Student: Which surface of the target does this binder cover?

Tutor: The target is amicyanin, a copper protein from Alphaproteobacteria. The binder, an antibody Fv, covers several of its loops and an adjoining strand, where charged and nonpolar side chains mix. All structures and outcomes here are predicted by computation, and none is measured.

Student: The target sequence is: MKPTFVMLIAAALVTGPALGADHEVMIRGMAFQPASLSVSPGDTVTLVNAEGAAHTATARGGGFDTGRLKRDQSATIRIAAAGSLSYFCKLHPAMKGRIAAR

The starting design is: VH: QVQLVQSGAEVKKPGASVKVSCKASGYTFTYDDINWVRQAPGQGLEWMGWINPSNGYTDYAQKVQGRVTMTADTSTSTAYMDLRSLRSDDTAVYYCARASYEDVHLFMDVWGQGTTVTVSS VL: DIVMTQTPLSLSVTPGQPASISCKSSQSVVDDYGINWLYWYLQKPGQPPQLLIYEASNRFSGVPDRFSGSGSGTDFTLKISRVEAEDVGIYYCMQTLQRPDTFGQGTKVEIK

Folding the sequences together gives this model.
Amino acid sequence: MKPTFVMLIAAALVTGPALGADHEVMIRGMAFQPASLSVSPGDTVTLVNAEGAAHTATARGGGFDTGRLKRDQSATIRIAAAGSLSYFCKLHPAMKGRIAAR
Amino acid sequence: QVQLVQSGAEVKKPGASVKVSCKASGYTFTYDDINWVRQAPGQGLEWMGWINPSNGYTDYAQKVQGRVTMTADTSTSTAYMDLRSLRSDDTAVYYCARASYEDVHLFMDVWGQGTTVTVSS
Amino acid sequence: DIVMTQTPLSLSVTPGQPASISCKSSQSVVDDYGINWLYWYLQKPGQPPQLLIYEASNRFSGVPDRFSGSGSGTDFTLKISRVEAEDVGIYYCMQTLQRPDTFGQGTKVEIK
Repeated sequence: MKPTFVMLIAAALVTGPALGADHEVMIRGMAFQPASLSVSPGDTVTLVNAEGAAHTATARGGGFDTGRLKRDQSATIRIAAAGSLSYFCKLHPAMKGRIAAR
Repeated sequence: QVQLVQSGAEVKKPGASVKVSCKASGYTFTYDDINWVRQAPGQGLEWMGWINPSNGYTDYAQKVQGRVTMTADTSTSTAYMDLRSLRSDDTAVYYCARASYEDVHLFMDVWGQGTTVTVSS
Repeated sequence: DIVMTQTPLSLSVTPGQPASISCKSSQSVVDDYGINWLYWYLQKPGQPPQLLIYEASNRFSGVPDRFSGSGSGTDFTLKISRVEAEDVGIYYCMQTLQRPDTFGQGTKVEIK
């Protein structure tokens, strides 16, 4: 009887740079689309202005501010921690969004 | 009460660099953008770019892309414009201007006094 | 780039008389929601530019009511109903709808 050697294949964790998922928020129709976004800590959110009116995405309490995005300009923000971020457009304060990181 | 105060005049040779400072006071420095506009002698106004002091994002005019770096130091409320590889046609007065969002309108409402940069061989 | 064209490039005005400056853009400067991203600045001799008119027709705070802006789309006008000595300088229109921001060539206003 041969001893059966069970080779444990250790799943090698690929230890490259931690890459979160990237999420897109389209700015169109005087709105953030989607207006509510669920992400994980470490993810990024890319806001893209798809219309001719200029917009910002500005977090309440100072978490981020894209500054003015003209047509086809974009900005990417990193979501470092769990929590909820409410944001708005400084030029159109009724435009509101939320990013929930869990 | 809102003020932008710029660094003093500079004389440079072609190929050198210049760094102009713009110190802000009287408002929340990180809420509004800083624009840079220049004016060659006897010429009109030319937009060079802007910086968002809250995150360091910039947008540069194509004509100066690759030669300009705009930065902001939030601890001193100071914006900087660094223009490299100077040419004689960079001789101008350089202005910083606040682009204010204060009333849900965007306008360049406060300008620095200007910094004269002379590039001569 | 959106080219801004001012006419005339120079005006000589008798004190108390009206002045009118035209600004034409190579493309529309109105956004999808009807806002004209058109601005007027005055640069007095030896001074930085100062804002007069924002969004085509709104007077900035502290600007005298003898200044008025009008127009939409591509054709804009700044009017000074009665020119005073303090109004001497170079007037610029500027658009900020599309990058890059662009200025007109300037209109020099002087007193006869």

How do we tell the residues apart?

Tutor: H: marks the binder's heavy chain and L: its light chain, while target residues have no prefix. Numbering is sequential along each chain, with no antibody scheme. Each step is built on and compared with the reference, the best design so far.

Student: Step 1 is N to I at position H:55, in CDR-H2. How does it do?

Tutor: It scores below the starting design, which remains the reference. H:N55 hydrogen bonds to the backbone of D65, which an isoleucine side chain cannot do. That loss may matter, but the variant has no reliable placement to inspect.

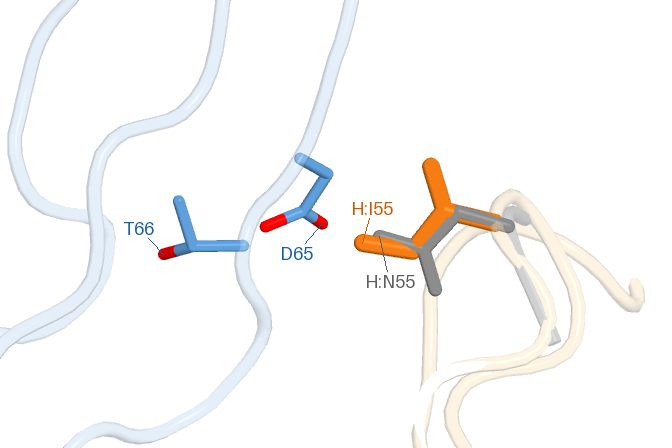
N (gray) to I (orange) at position H:55, overlaid on the reference pose, with target residues D65 and T66 in blue. In every panel, a dashed line is a polar contact in that particular model; only those that persist from model to model count as bonds in the text.

Student: Step 2 pairs L to V at position H:106, in CDR-H3, with R to S at position L:99, in CDR-L3.

Tutor: The pair scores above the reference and is carried forward. H:V106 keeps the leucine's contact with R68 and adds L91, which H:V104 now also reaches. L:R99 lies against Q73, whereas serine only grazes K70 and Q73. Removing a positive charge near K70 may help, as may better packing, but neither substitution is isolated.

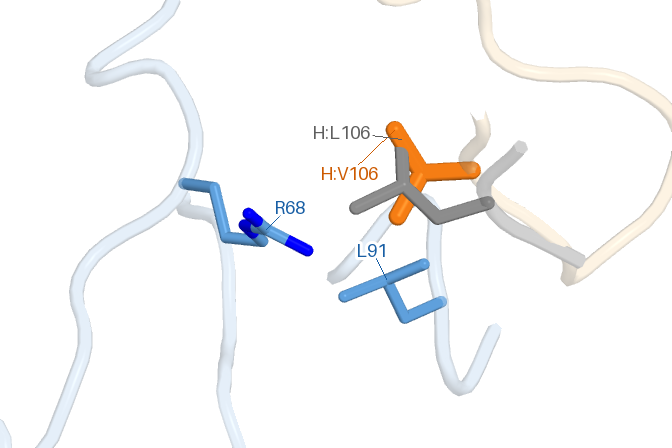
L to V at position H:106, with target residues R68 and L91.

Student: Step 3 makes Y to F at position L:33, in CDR-L1, and S to R at position L:99.

Tutor: This scores far below the reference. Phenylalanine lacks the hydroxyl of L:Y33, a residue that hydrogen bonds to E51 and the M30 backbone and rests against M30, E51 and A53. But arginine also returns near K70, and without a dependable pose the cause stays open.

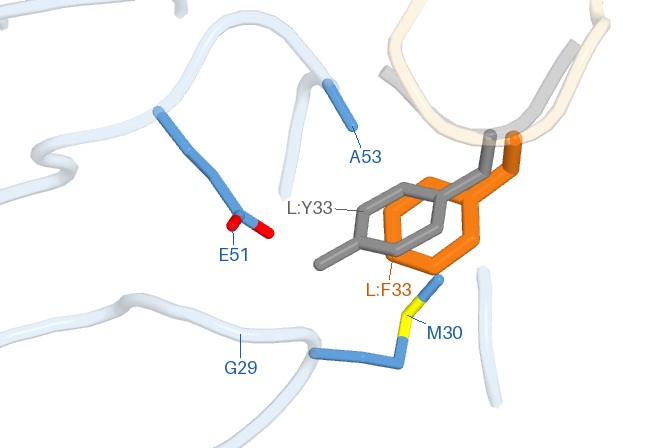
Y to F at position L:33, overlaid on the reference pose beside target residues M30, E51 and A53.

Student: What about step 4, Y to W at position H:57, in CDR-H2, with T to S at position L:96, in CDR-L3?

Tutor: It scores about level, so neither is kept. H:Y57 has no consistent contact in this reference, while tryptophan spreads over P3, T66, A75, T76 and I77. Serine preserves the threonine's hydrogen bonds to R68 and K70 but loses its packing against R68. The effects may cancel, or both may be small.

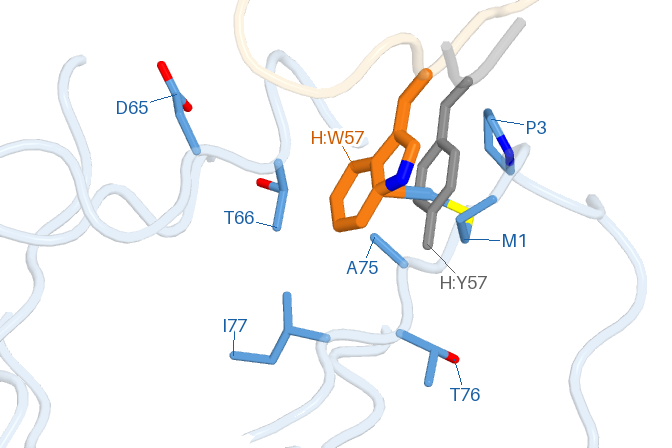
Y to W at position H:57, with target residues including P3, T66, A75, T76 and I77.

Student: Step 5 combines D to V at position L:31 and Y to Q at position L:33, both in CDR-L1.

Tutor: Together they score far below the reference. The aspartate against A53 becomes nonpolar, and the ring against M30 becomes a flexible amide. The complex is too uncertain to show which matters.

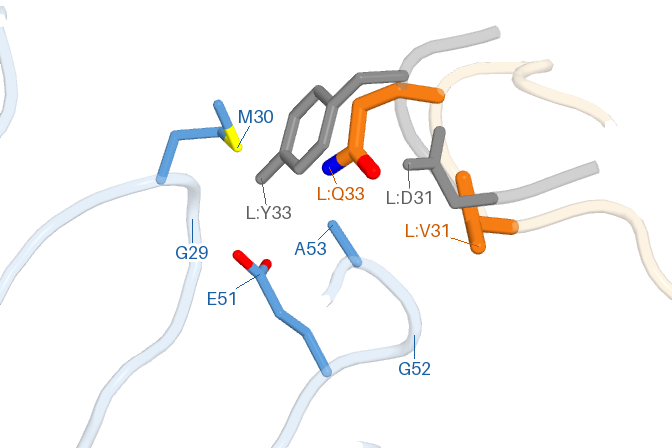
D to V at position L:31 and Y to Q at position L:33, near target residues M30, E51 and A53.

Student: And step 6, D to W at position L:101, in CDR-L3?

Tutor: That alone scores far below the reference. L:D101 forms a salt bridge with K70, and the variant finds no convincing pose. Lost charge pairing is a likely cause, though the bulky ring could also crowd the site.

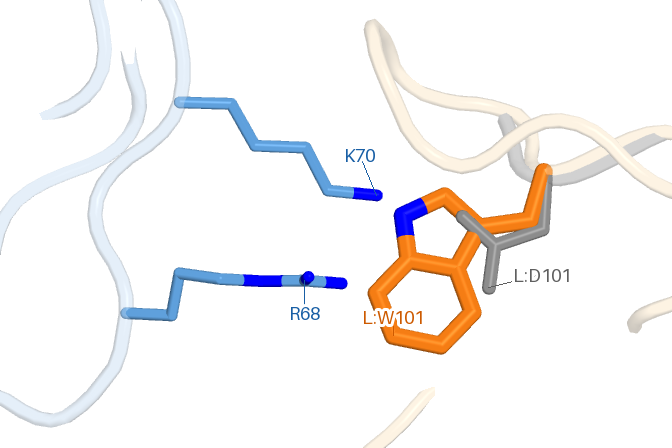
D to W at position L:101, overlaid on the reference pose with target residues R68 and K70.

Student: Step 7 stays in that loop, with L to W at position L:97 and S to I at position L:99.

Tutor: The variant scores far below the reference. L:L97 only brushes G52 and K70, and L:S99 is similarly peripheral, so there is little contact to lose. The larger replacements may not fit, but no trustworthy structure confirms that.

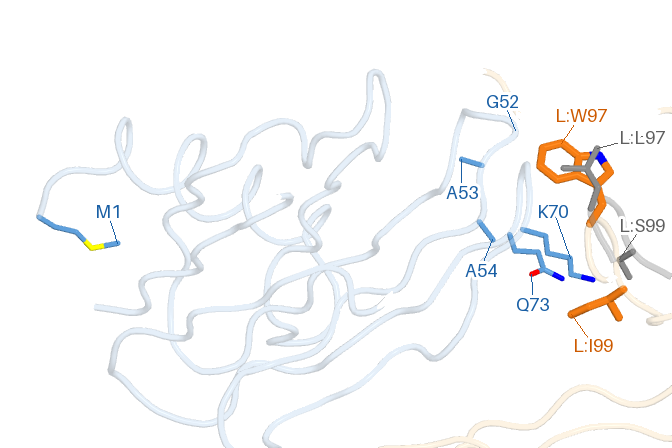
L to W at position L:97 and S to I at position L:99, near target residues G52, K70 and Q73.

Student: Step 8 is Y to H at position L:33 plus T to W at position L:96.

Tutor: It too scores far below the reference, with its placement unresolved. Histidine may not reproduce the tyrosine's contacts, and tryptophan replaces a small hydroxyl partner of R68 and K70 with a large ring. Either could be responsible.

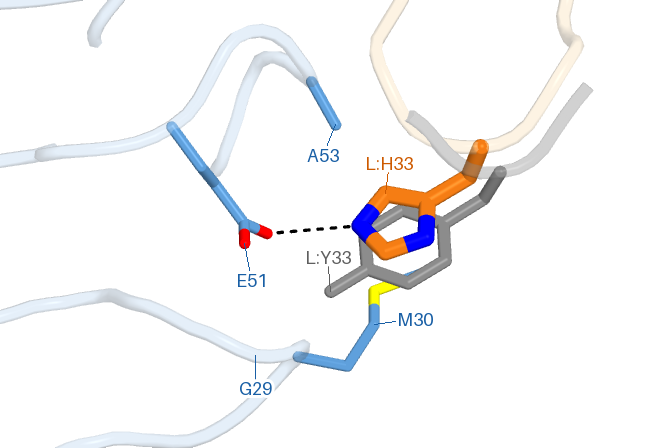
Y to H at position L:33, with target residues G29, M30, E51 and A53.

Student: Step 9 uses the same sites: Y to N at position L:33 and T to G at position L:96.

Tutor: Again the pair scores far below the reference. The ring against M30 goes, as does the side chain bonding to R68 and K70, and glycine may loosen the loop. No new contacts can be assigned reliably.

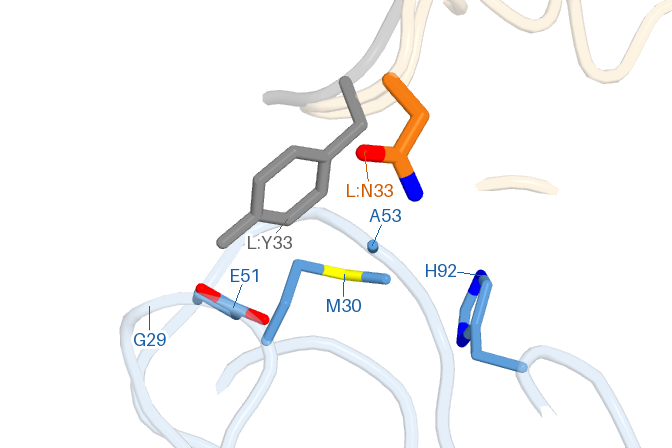
Y to N at position L:33, near target residues M30, E51, A53 and H92.

Student: What happens in step 10, Y to G at position H:31, in CDR-H1?

Tutor: It scores above the reference and takes its place. This position hydrogen bonds to K90 through its own backbone, so glycine keeps the bond. The ring seems dispensable, although the contacts do not explain the gain.

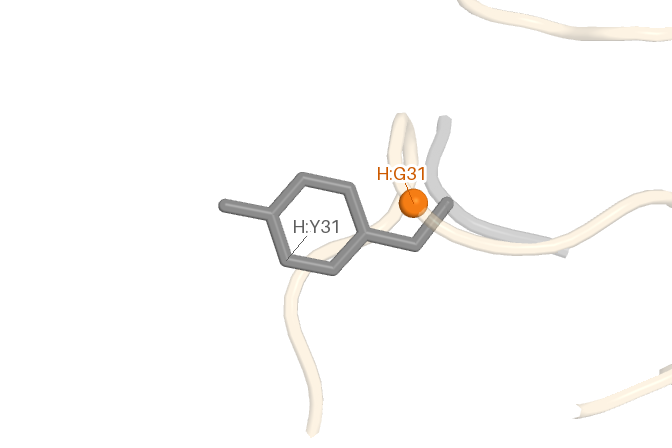
Y to G at position H:31, with no target residue near enough to draw.

Student: Step 11 is Y to N at position H:57.

Tutor: This scores above the reference and is kept. In the design with H:G31, the tyrosine touches A75 and hydrogen bonds to the T76 backbone, while asparagine only skims T66 and A75. Why less contact helps is unclear; perhaps a smaller residue lets the loop settle more easily.

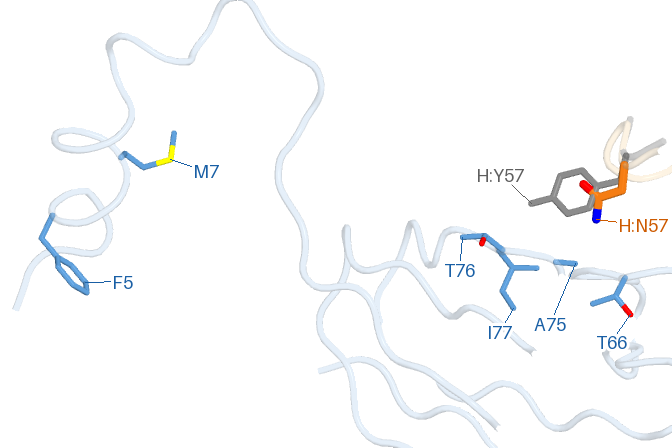
Y to N at position H:57, with target residues including T66, A75 and T76.

Student: How about step 12, Y to R at position H:101, in CDR-H3?

Tutor: Arginine scores far below the reference. H:Y101 nestles against T56, K90 and L91, and the variant cannot be placed with confidence. A positive charge beside K90 plausibly suits this patch less than an aromatic ring does.

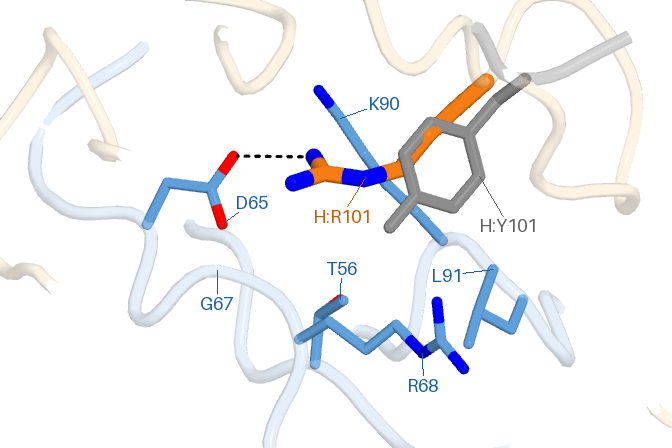
Y to R at position H:101, near target residues T56, K90 and L91.

Student: Step 13 repeats N to I at position H:55, on the current reference.

Tutor: Now it scores far above the reference and is carried forward. The hydrogen bond to the D65 backbone gives way to packing against F64, D65, T66 and I77, a partly hydrophobic patch suited to isoleucine. H:N52 also loses its bond to that backbone but settles against T66 and G67, and H:W50 reaches G67. The contrast with step 1 shows that context matters. The smaller neighbor H:N57 may make room, but three other substitutions also separate the two backgrounds.

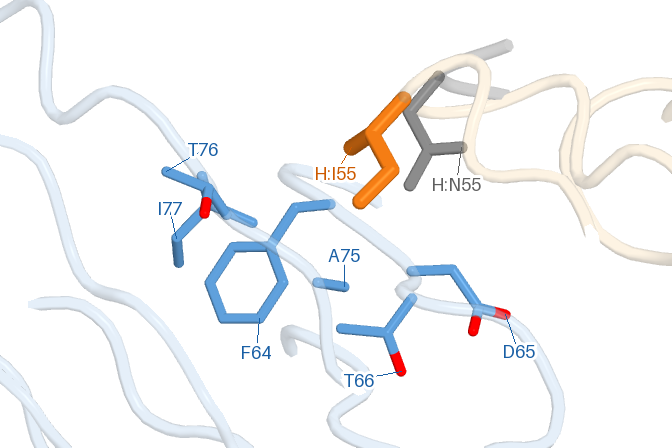
N to I at position H:55, with target residues including F64, D65, T66 and I77.

Student: Step 14 is S to W at position L:99.

Tutor: That scores below the reference. Unlike serine, tryptophan presses against K70 and hydrogen bonds to Q73. H:Y101 gains contacts with R68, and L:T96 a backbone bond to K70. However, L:W37 loses R68 and L91, and H:N52 loses G67, suggesting that the ring shifts the interface at a net cost.

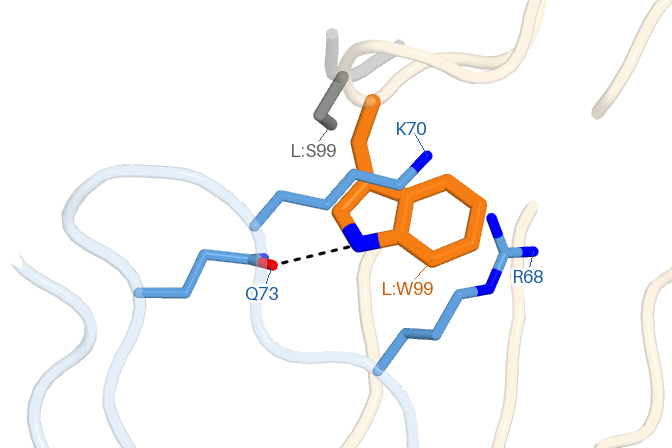
S to W at position L:99, with target residues R68, K70 and Q73.

Student: And step 15, N to R at position H:52, in CDR-H2?

Tutor: It scores below the reference. Arginine keeps the contacts with T66 and G67 and adds a salt bridge to D65, but it also approaches the positive K90. Meanwhile H:W50 loses G67 and H:I55 loses D65. Repulsion and disturbed packing may outweigh the bridge.

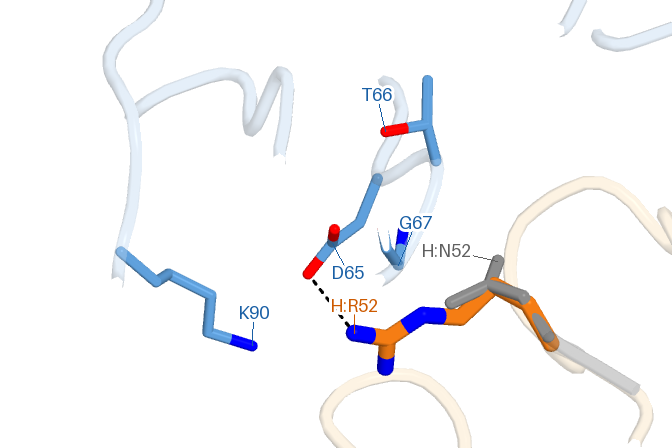
N to R at position H:52, with target residues D65, T66, G67 and K90.

Student: Step 16 joins Y to R at position H:101 with D to E at position L:31.

Tutor: The combination scores below the reference. L:E31 touches A53 just as aspartate does. H:R101 retains the tyrosine's packing partners and pairs with D65, but sits near K90, and the same H:W50 and H:I55 contacts disappear. Given step 12, arginine is the likelier cause.

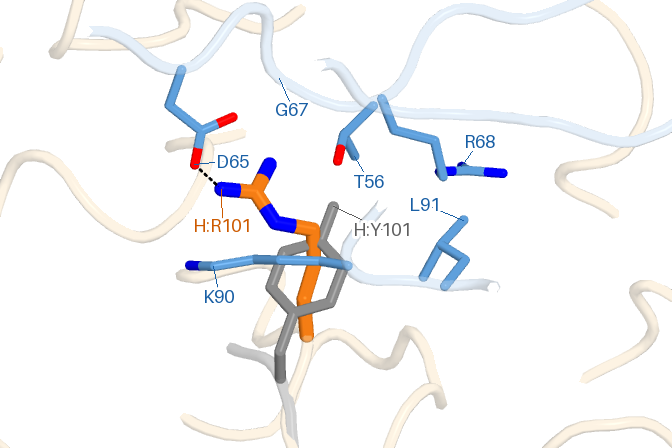
Y to R at position H:101, near target residues T56, D65, K90 and L91.

Student: Step 17 has V to I at position H:106 and S to W at position L:99.

Tutor: This scores far below the reference. Isoleucine meets R68 and L91, as valine does. Tryptophan again engages K70 and Q73, while L:W37 loses R68 and L91 and H:I55 loses D65. The drop exceeds that of step 14, so extra bulk at H:106 seems to add a cost, at least alongside L:W99.

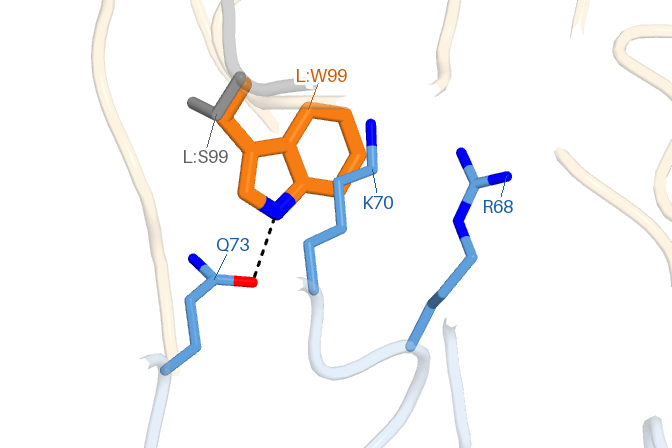
S to W at position L:99, beside target residues R68, K70 and Q73.

Student: Step 18 is Y to N at position L:33 by itself.

Tutor: It scores about even with the reference, which keeps its tyrosine. Asparagine gives up the hydrogen bonds and packing, making only glancing contact with M30, A53 and H92. So the tyrosine appears unnecessary here, and the earlier drops involving L:33 may reflect the accompanying substitutions or the earlier background.

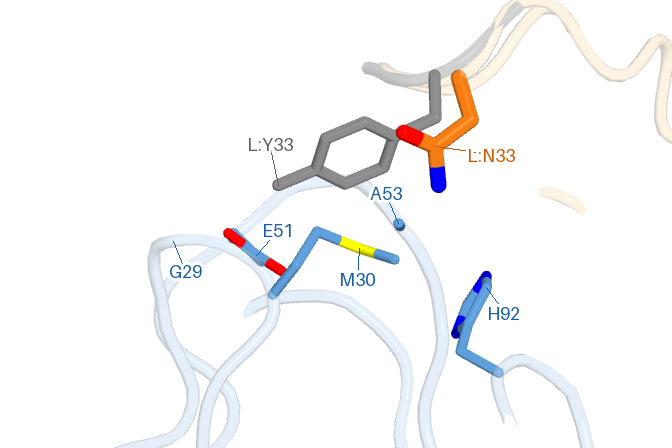
Y to N at position L:33, with target residues including M30, E51, A53 and H92.

Student: Which design is best overall?

Tutor: The one from step 13, which scores far above the start and has a confidently predicted interface. It carries H:G31, H:I55, H:N57, H:V106 and L:S99, and its sequence is: VH: QVQLVQSGAEVKKPGASVKVSCKASGYTFTGDDINWVRQAPGQGLEWMGWINPSIGNTDYAQKVQGRVTMTADTSTSTAYMDLRSLRSDDTAVYYCARASYEDVHVFMDVWGQGTTVTVSS VL: DIVMTQTPLSLSVTPGQPASISCKSSQSVVDDYGINWLYWYLQKPGQPPQLLIYEASNRFSGVPDRFSGSGSGTDFTLKISRVEAEDVGIYYCMQTLQSPDTFGQGTKVEIK

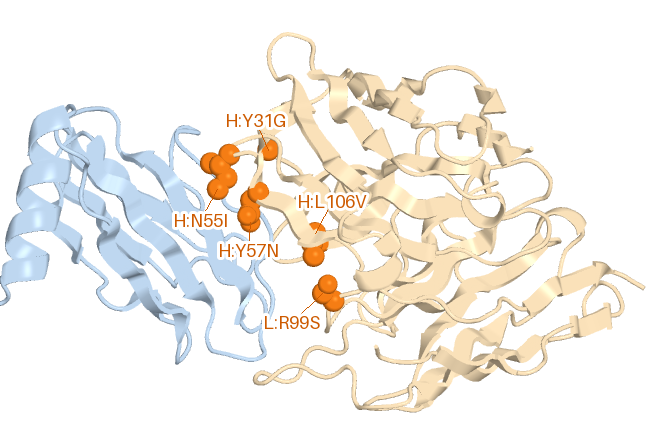
The final complex, with the target pale blue, the binder pale orange and side chains that differ from the start as orange spheres.

Student: So what does this target want from a binder?

Tutor: The predictions favor hydrophobic isoleucine at H:55 against F64 and I77, in a background that includes the smaller H:N57. Around L91 they favor an aromatic ring at H:101 and compact nonpolar residues at H:104 and H:106, with L:W37 staying in contact. The basic pair R68 and K70 is met by a small hydroxyl side chain at L:96, and K70 also by an acid at L:101. H:31 seems to need only its backbone, and L:33 tolerates asparagine in the best design despite the tyrosine's many contacts.

They disfavor arginine at H:52 or H:101, where reaching D65 also means approaching K90, and the loss of the acid at L:101. They also favor keeping L:99 small, since tryptophan there gains local contacts while packing elsewhere is lost.